Target: DOPA 4,5-dioxygenase family protein from Chitinimonas, possibly one domain of it.

Target sequence: MSTTLKPAPVQVLTTIFHYHAHVYYDAATREQALLLRERVAQRFAVDMGCLFEQAVGPHPCAQYEIGFEQALFGSLVPWLMLNRLGLPVLVHPNTDAELADHVDHTLWLGGPLALRTDNLAVSLQAQGQSAPRPVVINTAPSQEN

Starting minibinder: SERARRILGIADDDELSREALIASRRGERELLREIYRELKRRLREAKRAGDEARAERLDPNVAEADYALHSRR

Computed backbone of the complex, before any changes:
């Protein structure tokens, strides 16, 4: 074996552009997913995505995406630990390493689910692709989290 | 643009759908929106024509383009 078993070097946190949380559901849990979506939008300044009722991209079932900035990680993520209504939630960073973000850099609440990873880039830059798009806040929180 | 005309003229629905993913990754959001609109148009036409096989293939293509347009990743 030509490869030594050396640990990977430390990556710096400024590698992370922002984060996504994906809330997964099915027909039986759709009402809980909608309630959770509403509760998050009422309490956090996030980029709340629309619903996708069928598998799209890497997602194997229905879900919506919550885009958020690094400053919210310490509040939104613990809030989801307590309040996700039993739904599986994937939290991942967005870096240049799109595939690794969905395979290696994941935080699962109530998963994992088997993601569809065939079309995810090992490196966006090396494949001549755009950097991850910025978070665009589209909620106006009115309630304390 | 000339690139947009070539892409929107692609007859194969799956190939057009793959171009939506490419446009998304290249940050070509206006082209991506045009591709999404075209895939929706094809789906409506397939439904009107009673072409169930084409509609069933197009439905996930429209969903993928929708995702590419509205997802941050």
């Amino acid at each position: 074996m030509s490869t030594t078993l050396k640990p990977a070097p430390v990556q710096v946190l400024t590698t992370i552009f922002h984060y996504h949380a994906h809330v997964y559901y099915d027909a039986a849990t759709r009402e809980q997913a909608l309630l959770l979506r509403e509760r998050v939008a009422q309490r956090f300044a996030v980029d709340m995505g629309c619903l996708f009722e069928q598998a799209v991209g890497p997602h194997p079932c229905a879900q919506y995406e919550i885009g958020f900035e690094q400053a919210l990680f310490g509040s939104l993520v613990p809030w989801l630990m307590l309040n996700r209504l039993g739904l599986p939630v994937l939290v991942h960073p967005n870096t240049d390493a799109e595939l690794a973000d969905h395979v290696d850099h994941t935080l699962w609440l109530g998963g994992p689910l088997a993601l569809r990873t065939d079309n995810l880039a090992v490196s966006l830059q090396a494949q001549g692709q755009s950097a991850p798009r910025p978070v665009v806040i589209n909620t106006a929180p009115s309630q304390e989290n | 643009s000339e690139r947009a005309r070539r892409i929107l003229g692609i007859a194969d629905d799956d190939e057009l759908s793959r171009e939506a993913l490419i446009a998304s990754r290249r940050g070509e959001r206006e082209l991506l929106r045009e591709i999404y609109r075209e895939l929706k148009r094809r789906l409506r036409e397939a439904k009107r024509a009673g072409d169930e096989a084409r509609a069933e293939r197009l439905d996930p293509n429209v969903a993928e383009a929708d995702y590419a347009l509205h997802s941050r990743r």

Nothing was measured in the lab: all structures and effects on binding are a model's predictions.

## Trial 1

Tyrosine went in place of the binder's Glu64, and alanine in place of Arg73. Glu64 had lain against the target's Val56, hydrogen-bonded to the Gly57 backbone and formed a salt bridge with Arg116; Arg73 had paired with the target's Glu98. The predicted effect was strongly negative, leaving no reliable binding arrangement. Removing these charge pairs probably hurt, though the blame could not be divided between the edits.

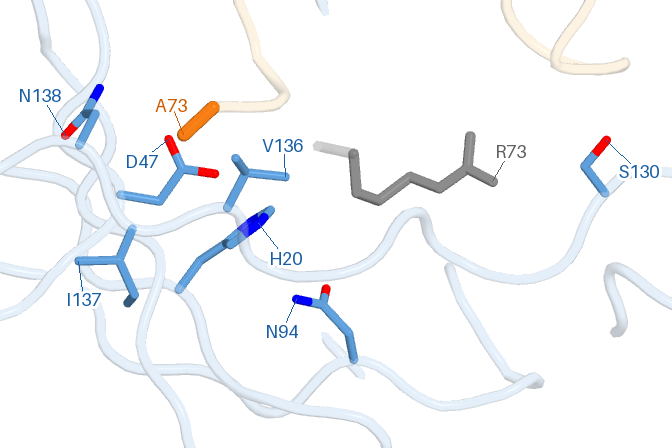
Alanine in place of Arg73, overlaid on the earlier pose near target Asn94 and Ser130, with the old side chain gray, the new orange and target residues blue. Here and below, any dashes link polar atoms that lie close in one sampled model; some don't hold up in repeat predictions, and the text doesn't count them.

## Trial 2

Serine in place of Ala68 altered a spot in the binder's fourth helix that only grazed the target's Arg133. The predicted effect was neutral. The added hydroxyl found no lasting partner, and the starting design remained the running best.

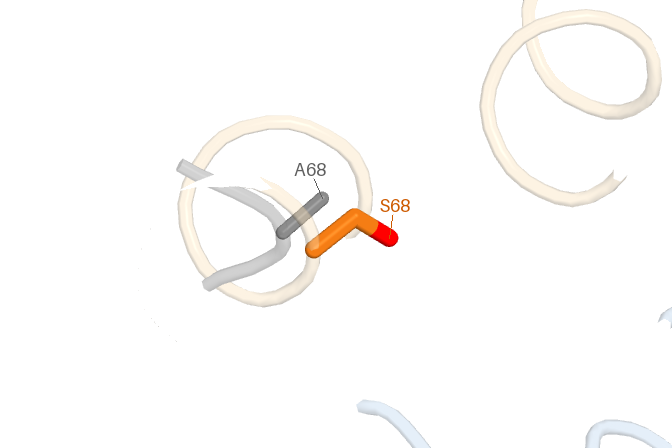
Serine in place of Ala68, with no target residue near enough to draw.

## Trial 3

Arginine was put in place of the binder's Tyr67, whose ring had nestled among the target's Phe52, Val56, Gly57, Pro58 and His59, with a hydrogen bond to His59. A large negative effect was predicted. The binder could no longer be placed with confidence, probably because a flexible, charged chain was a poor substitute for an aromatic ring in this largely nonpolar patch.

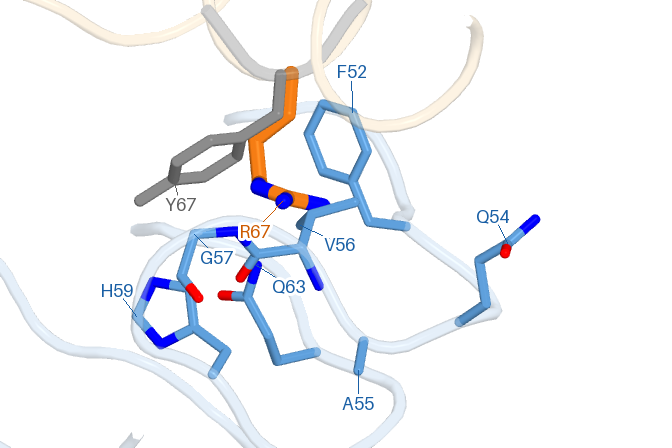
Arginine in place of Tyr67, overlaid on the earlier pose by target Phe52, Val56 and His59.

## Trial 4

This edit set glutamine in place of Glu64, the binder's link to target Val56, Gly57 and Arg116. The predicted effect was strongly negative, and the docking was uncertain. Glutamine has nearly glutamate's shape but no charge, which suggested that the salt bridge to Arg116 mattered.

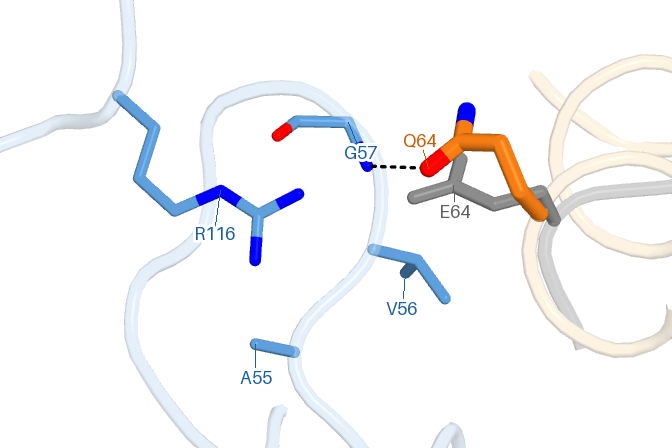
Glutamine in place of Glu64, with target Val56, Gly57 and Arg116.

## Trial 5

In the binder's fourth helix, isoleucine went in place of Ala63 and valine in place of Asp66, which had rested on the target's Gln54 and Phe52, respectively. Together they had little predicted effect. Both new residues kept the same partners, while the binder's Asp59 lost its hydrogen bond to Gln54. Any gain from the extra nonpolar surface may have been offset by that loss.

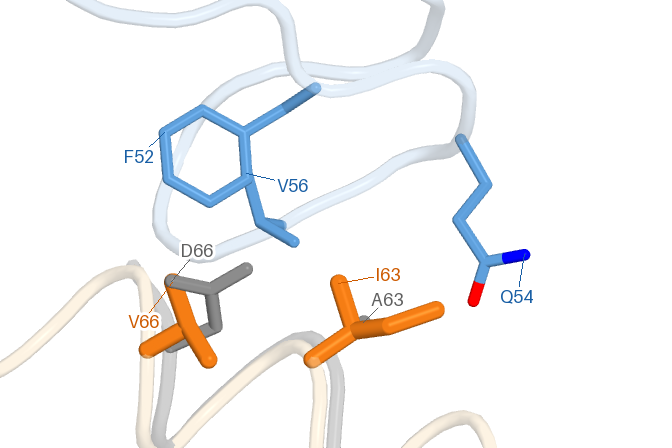
Isoleucine in place of Ala63 and valine in place of Asp66, with target Phe52, Gln54 and Val56.

## Trial 6

Lysine in place of Pro60 changed a residue in the same helix that just brushed the target's Gln54. The predicted effect was positive, making this the running best. Lysine's contact was equally faint, so the interface did not explain the gain. Proline lacks a backbone NH, and replacing it may have steadied the helix.

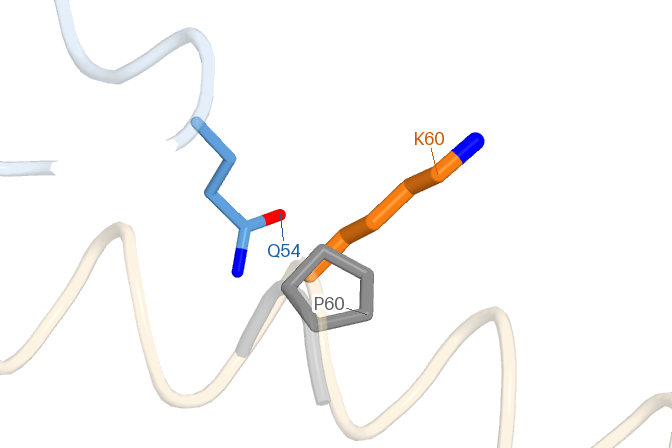
Lysine in place of Pro60, beside target Gln54.

## Trial 7

With Lys60 retained, asparagine was tried in place of Arg72 in the binder's C-terminal tail. The arginine had formed a salt bridge with the target's Asp47, touched Val136 and bonded through its backbone to Glu65, while lying near the like-charged Arg133. A positive effect was predicted, and the edit joined the running best. Asn72 hydrogen-bonded to the target's His20, Asp47 and Pro134 backbone, and leaned against Arg133. A short, neutral amide apparently satisfied these polar groups without repelling Arg133.

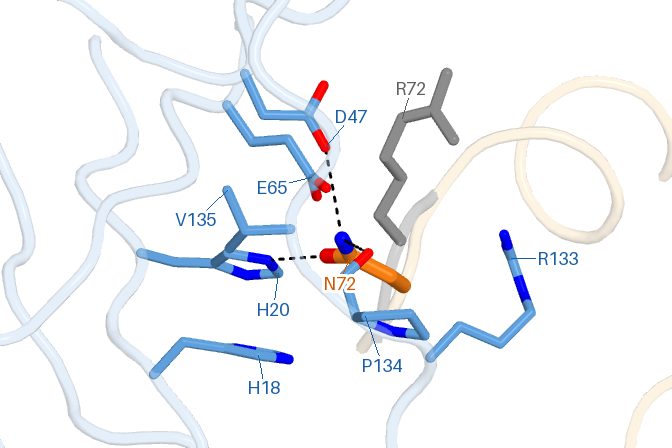
Asparagine in place of Arg72, among target His20, Asp47, Arg133 and Pro134.

## Trial 8

Threonine went in place of the binder's Ser71, which had hydrogen-bonded to the target's Glu65 and, through its backbone, to Arg133. The predicted effect was positive, so Thr71 was carried forward with Lys60 and Asn72. The contacts were unchanged. Threonine keeps the hydroxyl, and its branching may have held the tail in a suitable shape.

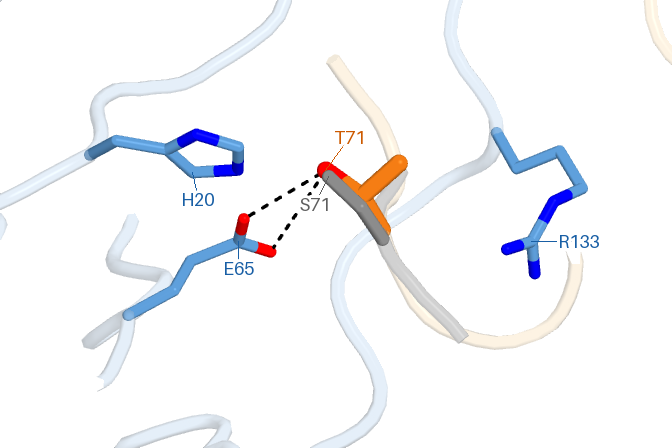
Threonine in place of Ser71, with target His20, Glu65 and Arg133.

## Trial 9

The binder received glutamate in place of Arg29 and arginine in place of Asn72. Arg29, in the third helix, had lain against the target's Arg133 despite their like charges; Asn72 had touched His18 and Arg133 and bonded to His20, Asp47 and Pro134. For the pair, the predicted effect was large and negative. The binder shifted, Glu29 found no stable partner, and Arg72 only skimmed the target's Gln129 and Ser130. Losing the asparagine's bonds may have contributed, but the edits were not separated.

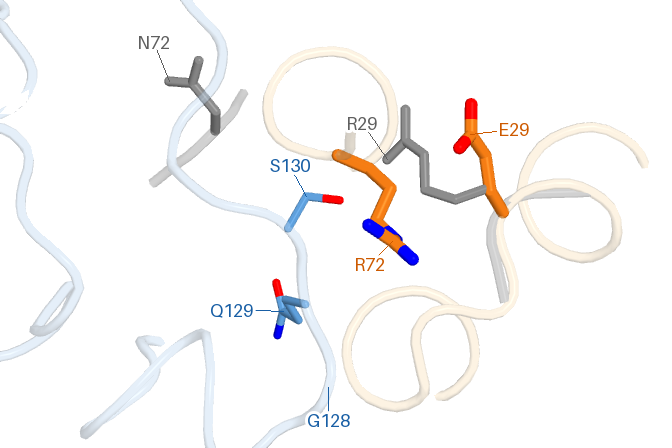
Arginine in place of Asn72 and glutamate in place of Arg29, with the old binder overlaid on the new pose near target Gly128, Gln129 and Ser130.

## Trial 10

Glutamine in place of Glu28 removed a charge from a binder loop residue with no persistent target contact. The predicted effect was negligible, and the running best stood. Gln28 also stayed clear of the target, although the binder's His70 gained a backbone bond to the target's Arg133.

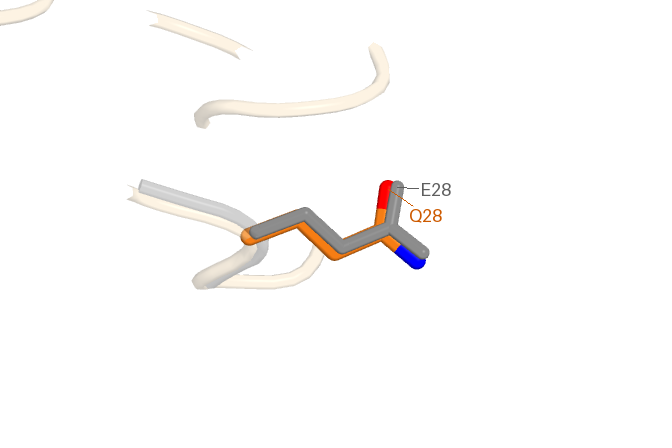
Glutamine in place of Glu28, with no target residue within drawing range.

## Trial 11

Glutamate was placed in the binder's third helix in place of Arg33, which had no regular partner on the target. The predicted effect was negative. Glu33 had no partner either, so direct contacts offered no explanation. The binder's Leu69 lost a backbone bond to target Arg133 and Arg25 gained a bond to the target's Asn119 backbone, hinting at an indirect disturbance.

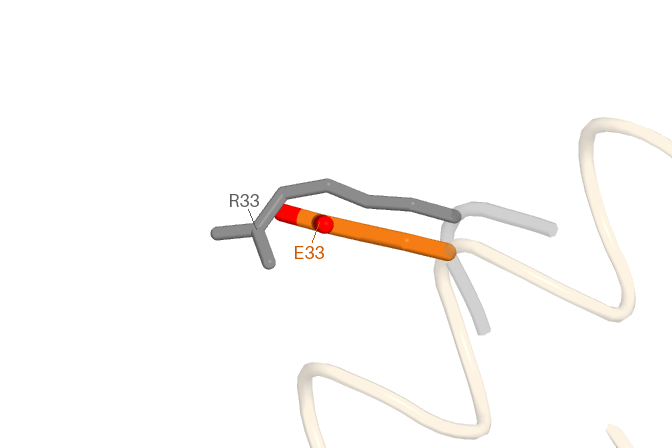
Glutamate in place of Arg33, with no target residue close enough to show.

## Trial 12

Alanine went in place of Ser24, which had glanced off the target's Ser130 from the binder's second helix. The prediction was neutral, and the edit was not kept. Alanine made the same light contact, suggesting that the hydroxyl was dispensable.

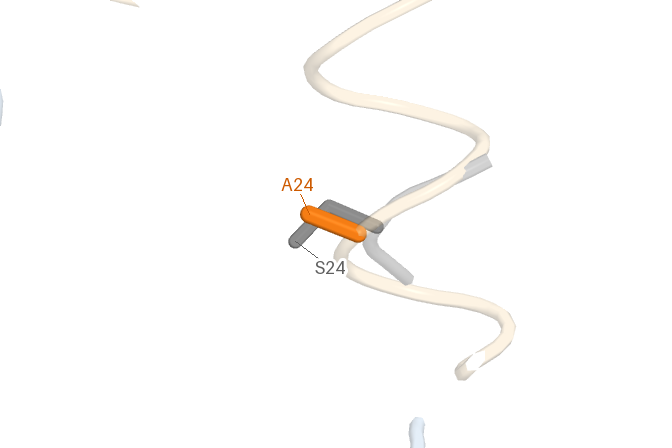
Alanine in place of Ser24, with no target residue near enough to draw.

## Trial 13

Leucine in place of Glu64 put a nonpolar side chain where the binder had engaged target Val56, Gly57 and Arg116. The predicted effect was strongly negative. Leu64 only brushed Val56, Gly57 and Asn119, and the binder's Asp59 and Ala63 lost hold of the target's Gln54. New contacts elsewhere, including a salt bridge from binder Arg25 to target Glu98, apparently could not make up for the missing carboxylate.

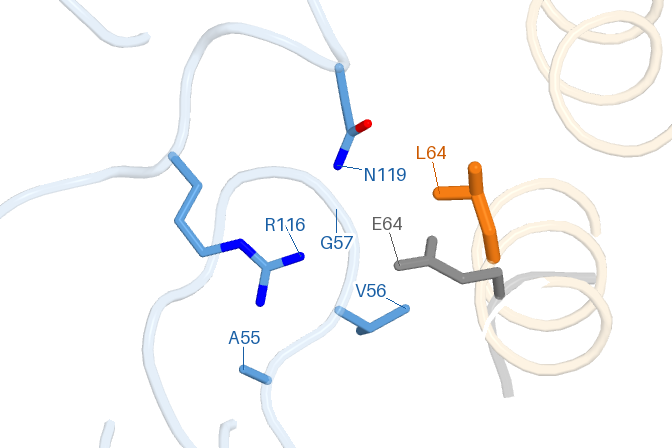
Leucine in place of Glu64, with target Val56, Gly57, Arg116 and Asn119.

## Trial 14

Aspartate was introduced in place of both Ser24 and Arg26 in the binder's second helix. Ser24 had grazed the target's Ser130, and Arg26 had made no lasting contact. A large negative effect was predicted. The binder moved, leaving Asp24 and Asp26 in faint contact with the target's Gln129 and Gln127, respectively, while binder Arg25 lost its backbone pairing with Ser130. Aspartate is a poor helix former, so either edit or both may have unsettled this segment.

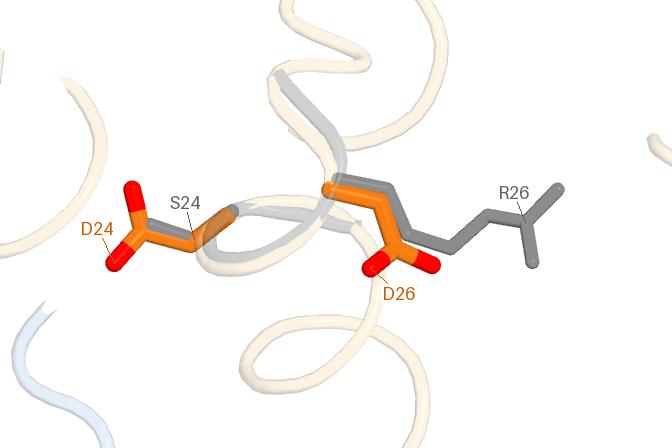
Aspartate in place of Ser24 and Arg26, with the old binder overlaid on the new pose and no target residue near enough to draw.

## Trial 15

Asparagine went in place of the binder's Glu64, the partner of target Val56, Gly57 and Arg116. The predicted effect was negative, by a wide margin. Asn64 kept the Gly57 backbone bond but lost the other contacts, and binder Arg73 lost its salt bridge to target Glu98. As with glutamine and leucine, the likeliest cause was the absence of a negative charge facing Arg116.

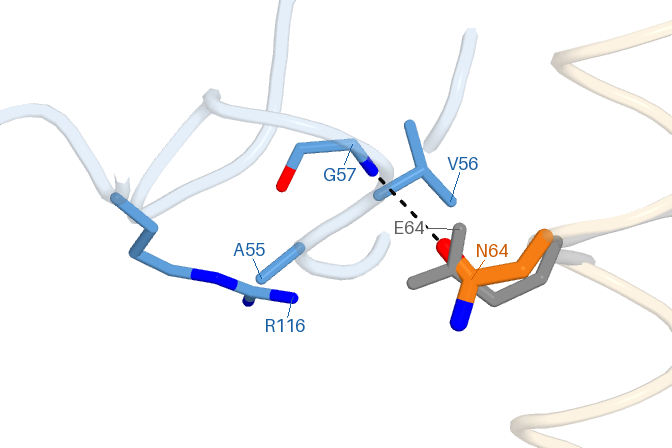
Asparagine in place of Glu64, with target Val56, Gly57 and Arg116.

## Trial 16

The binder's second helix received leucine in place of Ser17, which had no consistent target contact, and alanine in place of Ser24, which had brushed the target's Ser130. The predicted effect was positive, and both entered the running best. Neither made a new contact, though binder Asn72 traded its bond to target Asp47 for one to the Arg133 backbone. Alanine alone had been neutral, pointing to leucine or the combination. Both favor helices more than serine does, so the benefit may have come through the binder's fold.

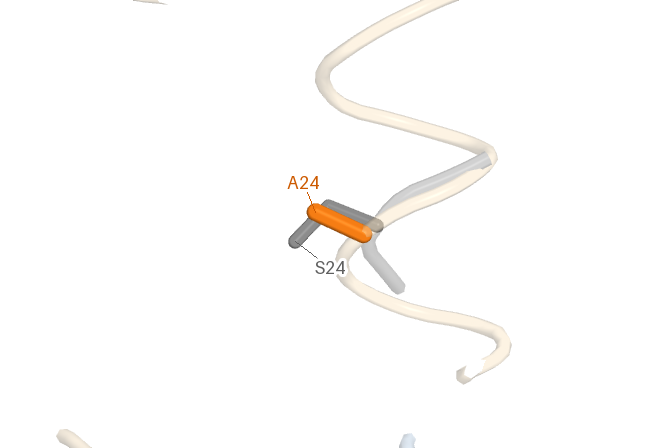
Alanine in place of Ser24, with no target residue within drawing range.

## Trial 17

Arginine was restored in place of the binder's Asn72, which had bonded to the target's His20 and the backbones of Arg133 and Pro134. On its own, this edit had a negative predicted effect. Arg72 regained the Asp47 salt bridge but sat near the like-charged Arg133 and lacked the bonds to the target's backbone; binder Arg73 also lost its pairing with target Glu98. This supported the earlier inference that a compact amide suited the site better.

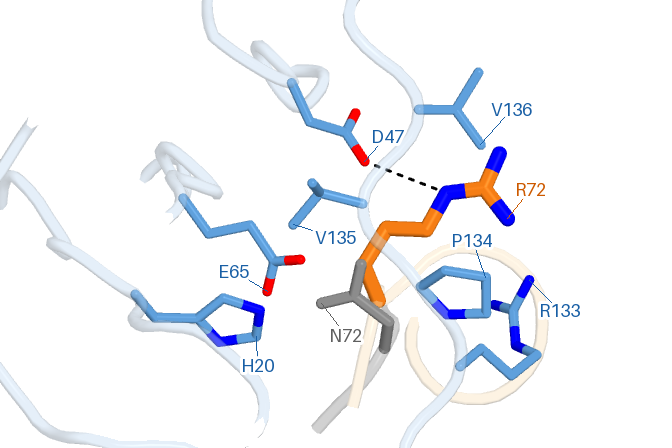
Arginine in place of Asn72, among target His20, Asp47, Glu65 and Arg133.

## The final design

The best design came from trial 16 and carried Leu17, Ala24, Lys60, Thr71 and Asn72. It was predicted to be far better than the start, with a confidently modelled interface.

Final sequence: SERARRILGIADDDELLREALIAARRGERELLREIYRELKRRLREAKRAGDEARAERLDKNVAEADYALHTNR

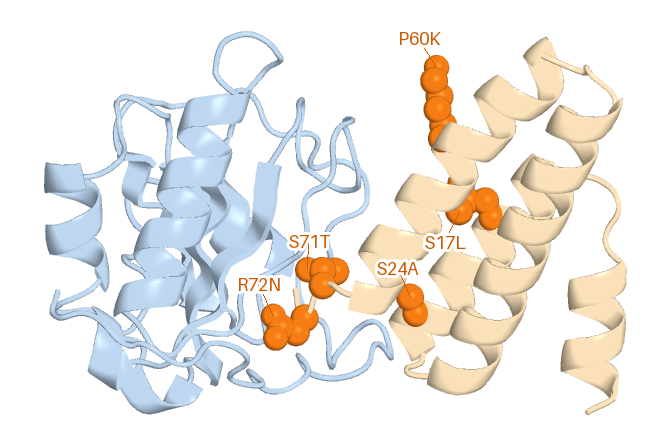
The final complex, with the target pale blue, the binder pale orange and side chains that differ from the start as orange spheres.

The predictions favored two anchors on the binder's fourth helix: glutamate at 64, facing the target's Arg116, and tyrosine at 67, against the patch formed by Phe52 and Val56 through His59. In the tail, they favored threonine at 71 for the target's Glu65 and asparagine at 72 for His20 and the Arg133–Pro134 backbone. Binder Arg73 paired with target Glu98, and binder Arg25 bonded backbone to backbone with target Ser130, though neither was tested alone. Helix-friendly residues at 17 and 60 appeared to help indirectly, while extra nonpolar bulk at 63 and 66 brought no net gain.

The changes to avoid, by these predictions, were an uncharged residue at 64, arginine at 67 or 72, glutamate at 33, and aspartates at 24 and 26 together.